Variants of a minibinder against the antitoxin SocA-like Panacea domain-containing protein

The target is a bacterial antitoxin SocA-like Panacea domain-containing protein.

Target sequence: MIQINQACDYIIFRLKVEGESQLNHLKLQKLLYYVQSWHLAFYGEPFFNGKFQAWVHGPVNRAIYNRFKDSKYMYTTINTSDLMEPEIVKTLDGDSKEHIDSVLEVYAGYSDTELEAKTHAETPWIDARKGYEPFQRCEVELDESTITRYYKARL

Starting binder sequence: KLTVKDKLDLFRELFKKRAAESGKLSKEAEAKMLEFLERLLKVLEKKPDLSDDEVDEAIQAASYHLQQAVALPDQAAFYAKKLEELIAKVAQ

Co-folded model of the target and the binder:
């Protein structure tokens, strides 16, 4: 199990240093969500410590939100200057990099809005929103057992 | 540190870009949505006691309604009404 900030830094590195993909805070949150979700599906355990809440624009991890809230709003571009660990590609273990790279291969080509729409159509977010209007503030955590079952059924 | 105006200016520019890319939202509906964003800014500026989370949640709710209006332009009047209700709630 790694720290969520290590996964965050590796994603930023892969998309901004080694790629030219557009990356904003909203897209970063969704990519982190899929990294965790597919690890739960494949291995039955979380990739990193951290829960996702069922926010209006899809799943959000509060620690990553707090990391960026003063300087990077949801649509603000994320750049290499935002790395906490610039040498993340050297310090992260190979199995962790391979897992993240596999998720990025599937999802990194989608826009922030496309990723948001995908999460809105998926059971883990929908179930956590029960009793809330679509625009209403919601801080209910997505259930990890539901996440595991949902994505495992899709591979 | 980002101000309320900084956040809404970023959102305004994003909304304009997405509305133009869609091409389906009427000029009248777009102008009304932009007017409501300006009203939201004025209301939020009069409430300096709101926490960053409260401000961000208001802006996220506004963002949802504008995104839906672009995606479902035949329902734009419904989402404009929801945005107006949001502004009134924040102003309380």
């Amino acid at each position: 199990m790694i720290q969520i900030n290590q996964a965050c830094d590796y994603i930023i590195f892969r998309l901004k240093v080694e790629g030219e993909s557009q990356l904003n805070h909203l897209k970063l949150q969704k990519l982190l969500y899929y990294v965790q979700s597919w690890h739960l599906a494949f291995y039955g355990e979380p990739f990193f410590n951290g829960k996702f809440q069922a926010w209006v624009h899809g799943p959000v991890n509060r620690a990553i939100y707090n990391r960026f809230k003063d300087s990077k709003y949801m649509y603000t571009t994320i750049n290499t200057s935002d790395l906490m660990e610039p040498e993340i590609v050297k310090t992260l273990d190979g199995d962790s990099k391979e897992h993240i790279d596999s998720v990025l291969e599937v999802y990194a080509g989608y826009s922030d809005t496309e990723l948001e729409a995908k999460t809105h159509a998926e059971t883990p977010w929908i179930d956590a929103r029960k009793g809330y209007e679509p625009f209403q503030r919601c801080e209910v955590e997505l259930d990890e057992s539901t996440i595991t079952r949902y994505y495992k059924a899709r591979l | 540190k980002l101000t309320v105006k900084d956040k809404l200016d970023l959102f305004r520019e994003l909304f304009k870009k997405r509305a133009a890319e869609s091409g389906k939202l009427s000029k009248e509906a777009e102008a009304k949505m932009l007017e409501f964003l300006e009203r939201l800014l004025k209301v939020l500026e009069k409430k300096p006691d709101l926490s960053d989370d409260e401000v961000d949640e208001a802006i996220q709710a506004a963002s949802y309604h504008l995104q839906q209006a672009v995606a479902l332009p035949d329902q734009a009047a419904f989402y404009a009404k929801k945005l107006e209700e949001l502004i009134a709630k924040v102003a309380q």

All structures and binding outcomes described here are computed predictions, and none comes from an experiment.

Step 1. For the Arg18 to Lys variant, predicted binding strength falls sharply relative to the parent, the best design so far and here the starting binder. Arg18, in binder helix 1, forms a salt bridge with target Asp112 and a hydrogen bond with target Thr113. The Lys variant cannot be placed reliably on the target. Since Lys keeps the charge, the reach and multiple hydrogen-bond donors of Arg probably matter.

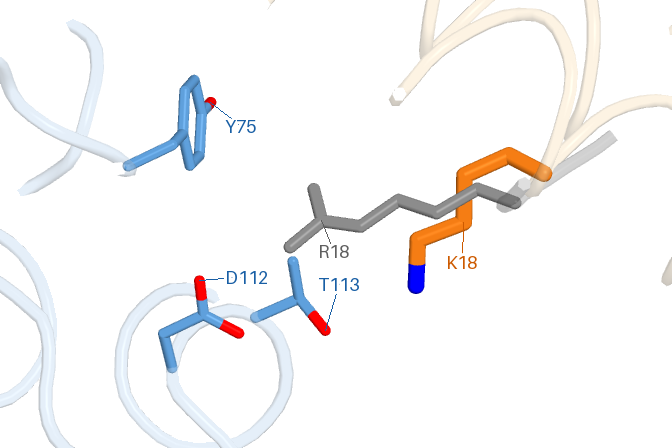
Arg18 to Lys near target Tyr75, Asp112 and Thr113, with the old side chain gray, the new one orange and target residues blue. The close-ups each come from a single predicted structure, whose polar contacts are dashed; the text counts only contacts that most of the models share.

Step 2. Arg18 to Ser is assessed, and the verdict is a large predicted loss. No dependable binding mode emerges. Ser is neutral and presumably too short to replace the links to target Asp112 and Thr113.

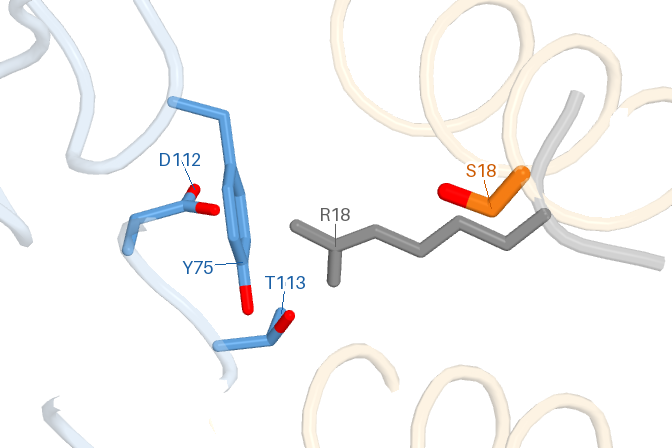
Arg18 to Ser, with target Tyr75, Asp112 and Thr113.

Step 3. When Lys7 to Leu is introduced in helix 1, the modelled complex is much weaker. Lys7 lies against target Tyr73, whereas the variant's placement is uncertain. A flexible, positively charged chain may suit this aromatic ring better than a shorter, branched hydrocarbon.

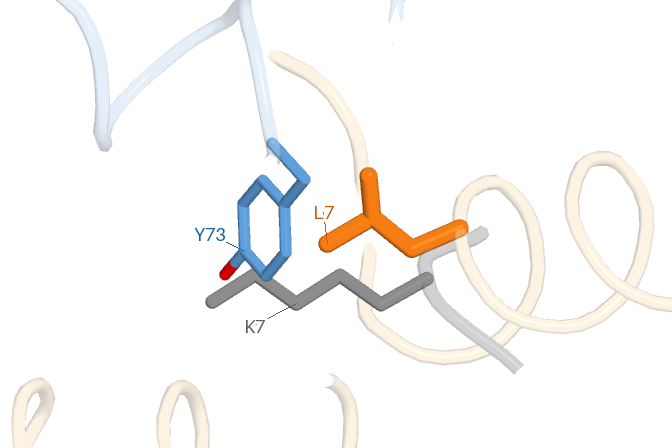
Lys7 to Leu, with target Tyr73.

Step 4. The model indicates that Arg18 to Leu greatly weakens the interface. The bound arrangement is unresolved, and Leu has no polar group to offer target Asp112 or Thr113. Together, the three replacements suggest that this site needs both the charge and the shape of Arg.

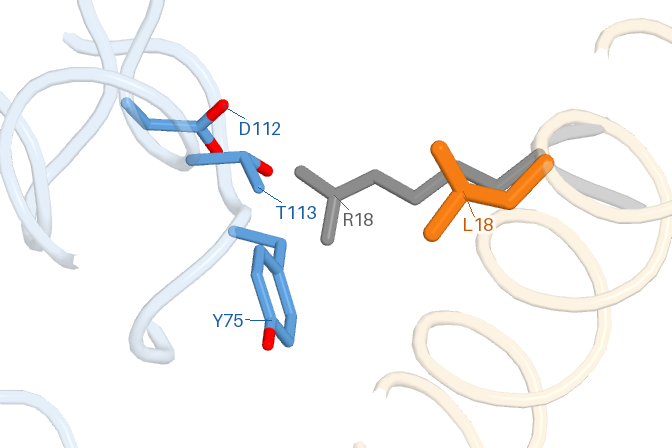
Arg18 to Leu, superimposed on the parent's pose, with target Tyr75, Asp112 and Thr113.

Step 5. Leu14 to Asn in helix 1 is predicted to give a far better binder than the parent. Leu14 rests against target Tyr75, and Asn keeps that contact while adding a hydrogen bond, so an amide seems well matched to this partly polar side chain. Elsewhere, binder Gln60 gains contact with target Val56 but loses its backbone hydrogen bond to target His57, and binder Ser63 and Gln67 lose their hydrogen bonds to target Tyr75. The new bond may therefore be only part of the explanation. Asn14 is carried forward.

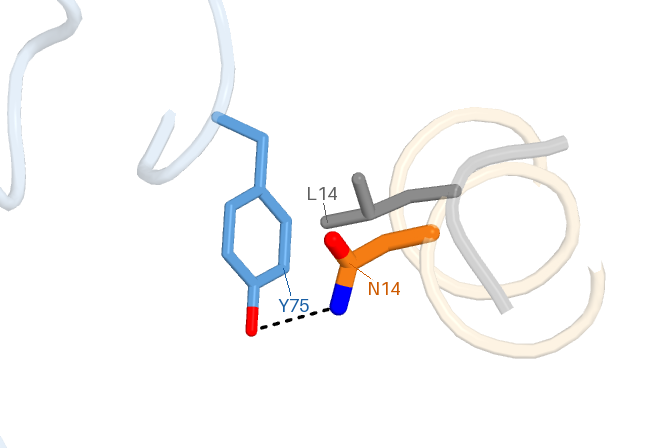
Leu14 to Asn, with target Tyr75.

Step 6. For the Asp53 to Trp variant, in helix 3, computed binding strength declines. In the parent, Asp53 forms salt bridges with target Arg62 and Arg137, despite lying near the like charge of target Glu139. Trp leans on target Trp55 and Arg137, while binder Gln60 and Ser63 revert to their contacts from before step 5. The added packing apparently does not repay the lost salt bridges.

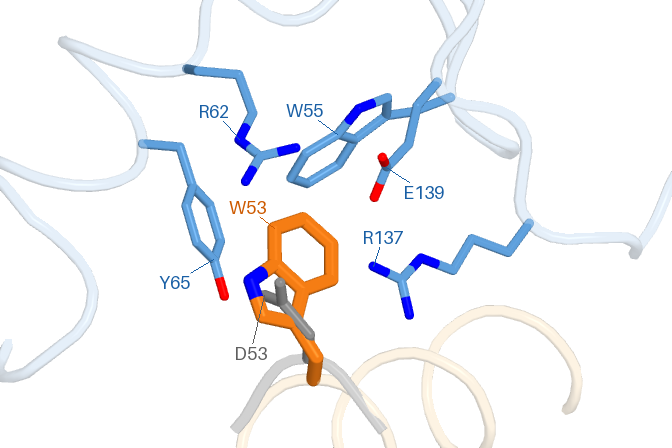
Asp53 to Trp, with target Trp55, Arg62, Tyr65, Arg137 and Glu139.

Step 7. Asp53 to Asn is assessed, and the verdict is a predicted loss. Asn still touches target Arg137 but forms neither salt bridge. Because its size is close to that of Asp, the result points to the negative charge as the useful feature.

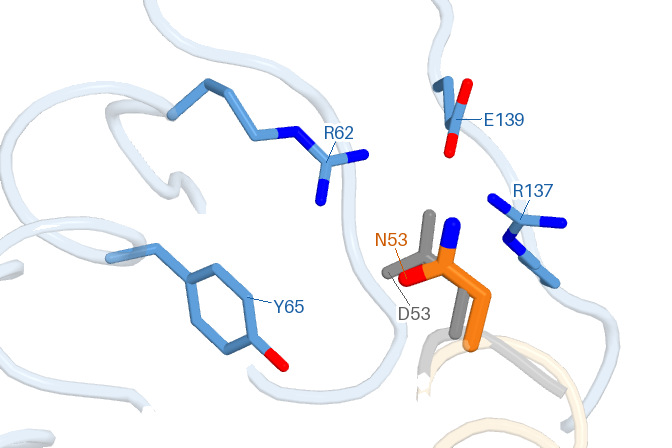
Asp53 to Asn, with target Arg62, Tyr65, Arg137 and Glu139.

Step 8. When Leu34 to Asp is introduced in helix 2, the complex is expected to be much weaker. Leu34 has no persistent contact with the target, so interface contacts do not explain why the variant lacks a reliable placement. A charge here may disturb the packing of the binder's own helices.

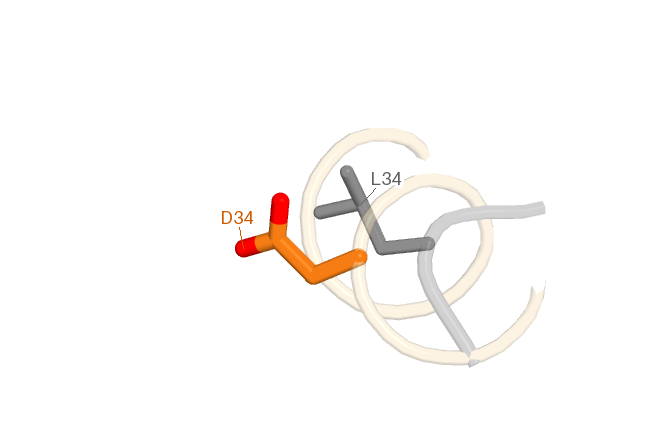
Leu34 to Asp, with no target residue near enough to be drawn.

Step 9. According to the model, Ile59 to Arg in helix 3 severely weakens the interface. Ile59 sits against target Tyr73, and with Arg the binder finds no convincing position. A long, charged side chain probably fits poorly where a compact hydrophobic one meets the ring.

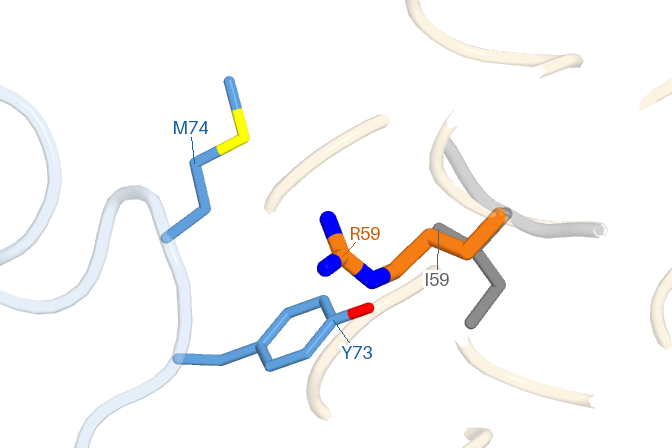
Ile59 to Arg, superimposed on the parent's pose, with target Tyr73 and Met74.

Step 10. Asp56 to Trp in helix 3 is predicted to give a far poorer binder than the parent. Asp56 touches target Tyr73 and hydrogen-bonds to both it and target Tyr65. Trp spreads across target Trp55, Tyr65, Tyr73 and Met74 but makes neither bond. A small acceptor for the tyrosine hydroxyls appears more valuable than broader nonpolar contact.

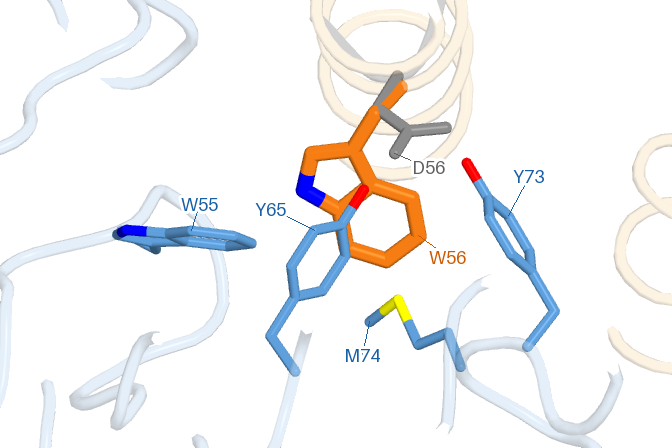
Asp56 to Trp, with target Trp55, Tyr65, Tyr73 and Met74.

Step 11. For the Glu54 to Tyr variant, also in helix 3, predicted binding strength drops steeply. Glu54 has no consistent target partner, and Tyr only grazes target Arg137. These contacts do not account for so large a loss.

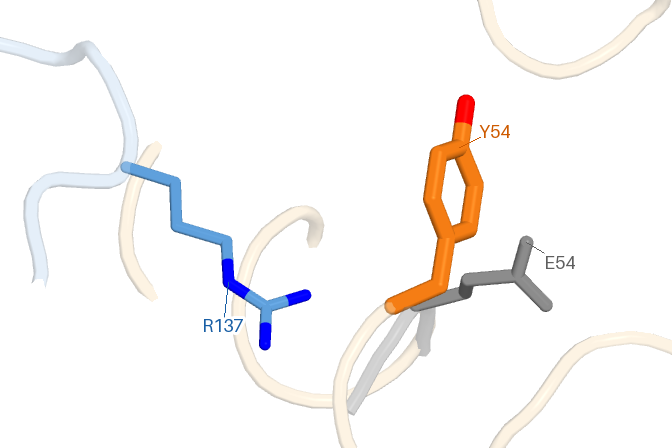
Glu54 to Tyr, with target Arg137.

Step 12. Asp53 to Lys is assessed, and the computed verdict is a large loss. No trustworthy complex is obtained. Lys would put a positive charge beside target Arg62 and Arg137, the salt-bridge partners of Asp53. Such repulsion could explain why it fares worse than neutral Trp or Asn, even with target Glu139 nearby.

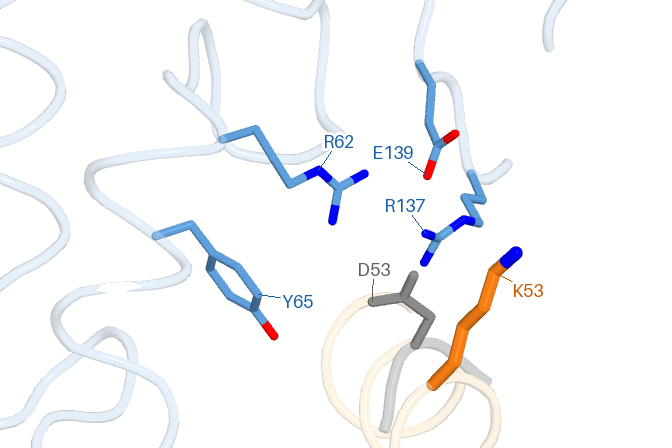
Asp53 to Lys, with target Arg62, Tyr65, Arg137 and Glu139.

Step 13. When Leu10 to Asp is introduced in helix 1, the modelled complex is tighter. Leu10 contacts target Tyr73. Asp keeps that contact, also meets target Tyr75, and hydrogen-bonds to the backbone of target Met74, Tyr75 and Thr76 and to the Thr76 side chain. A carboxylate is well suited to accepting bonds from a loop's backbone NH groups. This seems to outweigh the loss of the hydrogen bond from binder Asn14 to target Tyr75 and of the contact between binder Tyr64 and target Val56. Asp10 joins Asn14 in the parent.

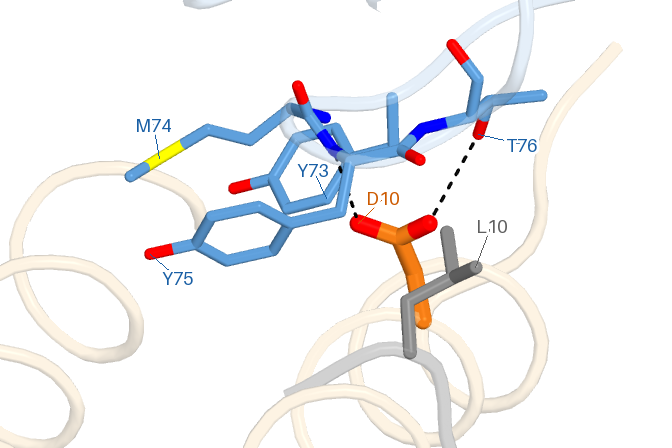
Leu10 to Asp, with target Tyr73, Met74, Tyr75 and Thr76.

Step 14. The model indicates that Lys1 to Arg, in the binder's N-terminal loop, leaves the interface about as strong as before. Lys1 only brushes target Asp70, whereas Arg forms a salt bridge and a hydrogen bond between their backbones. Such bonds may add little at a chain end that is probably mobile and exposed. The parent keeps Lys1.

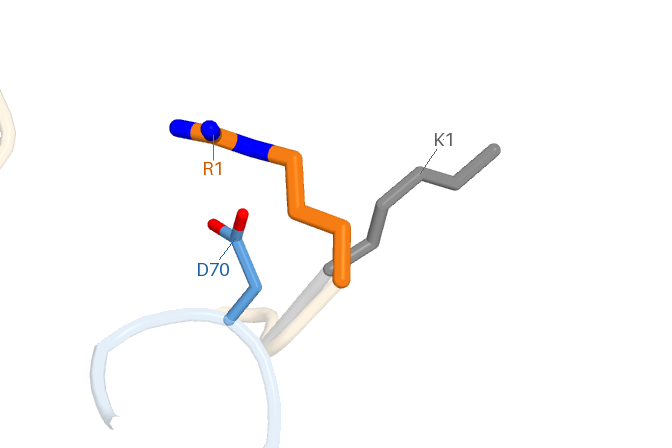
Lys1 to Arg, with target Asp70.

Step 15. Phe11 to Val in helix 1 is expected to give a better binder than the parent. In the parent, Phe11 makes only marginal contact with target Tyr75, while Val nestles against both target Tyr73 and Tyr75. Binder Ser63 moves its hydrogen bond from target His57 to Tyr75, and binder Tyr64 replaces Gln60 against target Val56. The smaller side chain may let the tyrosines settle more snugly against the binder. Val11 is retained.

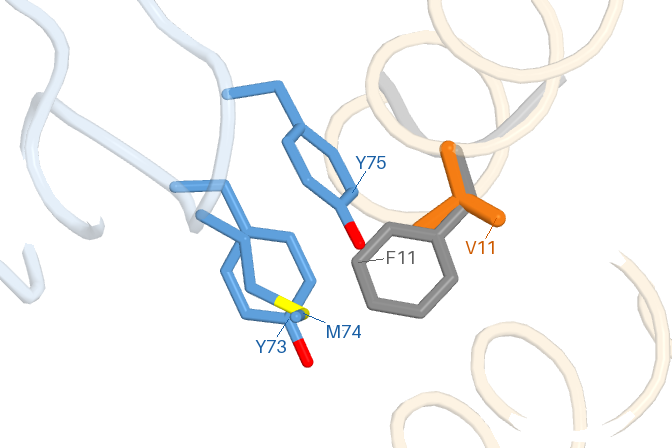
Phe11 to Val, with target Tyr73, Met74 and Tyr75.

The best design of the series carries the mutations Leu10 to Asp, Phe11 to Val and Leu14 to Asn. It is predicted to bind far better than the starting binder, and its interface is modelled with confidence.

Final binder sequence: KLTVKDKLDDVRENFKKRAAESGKLSKEAEAKMLEFLERLLKVLEKKPDLSDDEVDEAIQAASYHLQQAVALPDQAAFYAKKLEELIAKVAQ

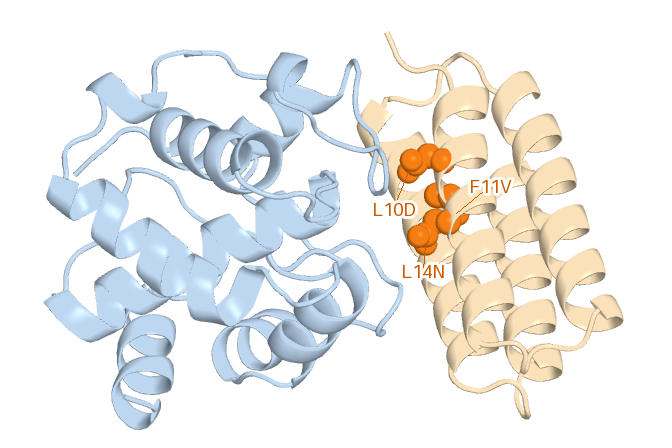
The final complex, with the target pale blue, the binder pale orange and the side chains that differ from the start as orange spheres.

The predictions favor a binder that surrounds the target loop from Tyr73 to Thr76 with close packing and well-placed polar groups. In binder helix 1, this means Asp10 to accept hydrogen bonds from the loop backbone, a small hydrophobic Val11 against both tyrosines, and an amide, Asn14, beside target Tyr75. Binder Lys7 and Ile59 also flank target Tyr73, and binder Asp56 hydrogen-bonds to target Tyr65 and Tyr73. Charge pairing is favored between binder Arg18 and target Asp112, and between binder Asp53 and target Arg62 and Arg137.

Further contacts come from positions that are not varied here, so their preferences are untested. Binder Leu2 lies along target Asp70 to Tyr73, binder Gln60 meets target Trp55 and His57, and binder Tyr64 and His65 cover target Phe135.

The predictions disfavor replacing binder Arg18, even with Lys, and removing or reversing the charge at binder position 53. They also argue against Leu at 7, Trp at 56 and Arg at 59, and against Asp at 34 and Tyr at 54, although the original residues at these last two binder positions make no steady contact with the target.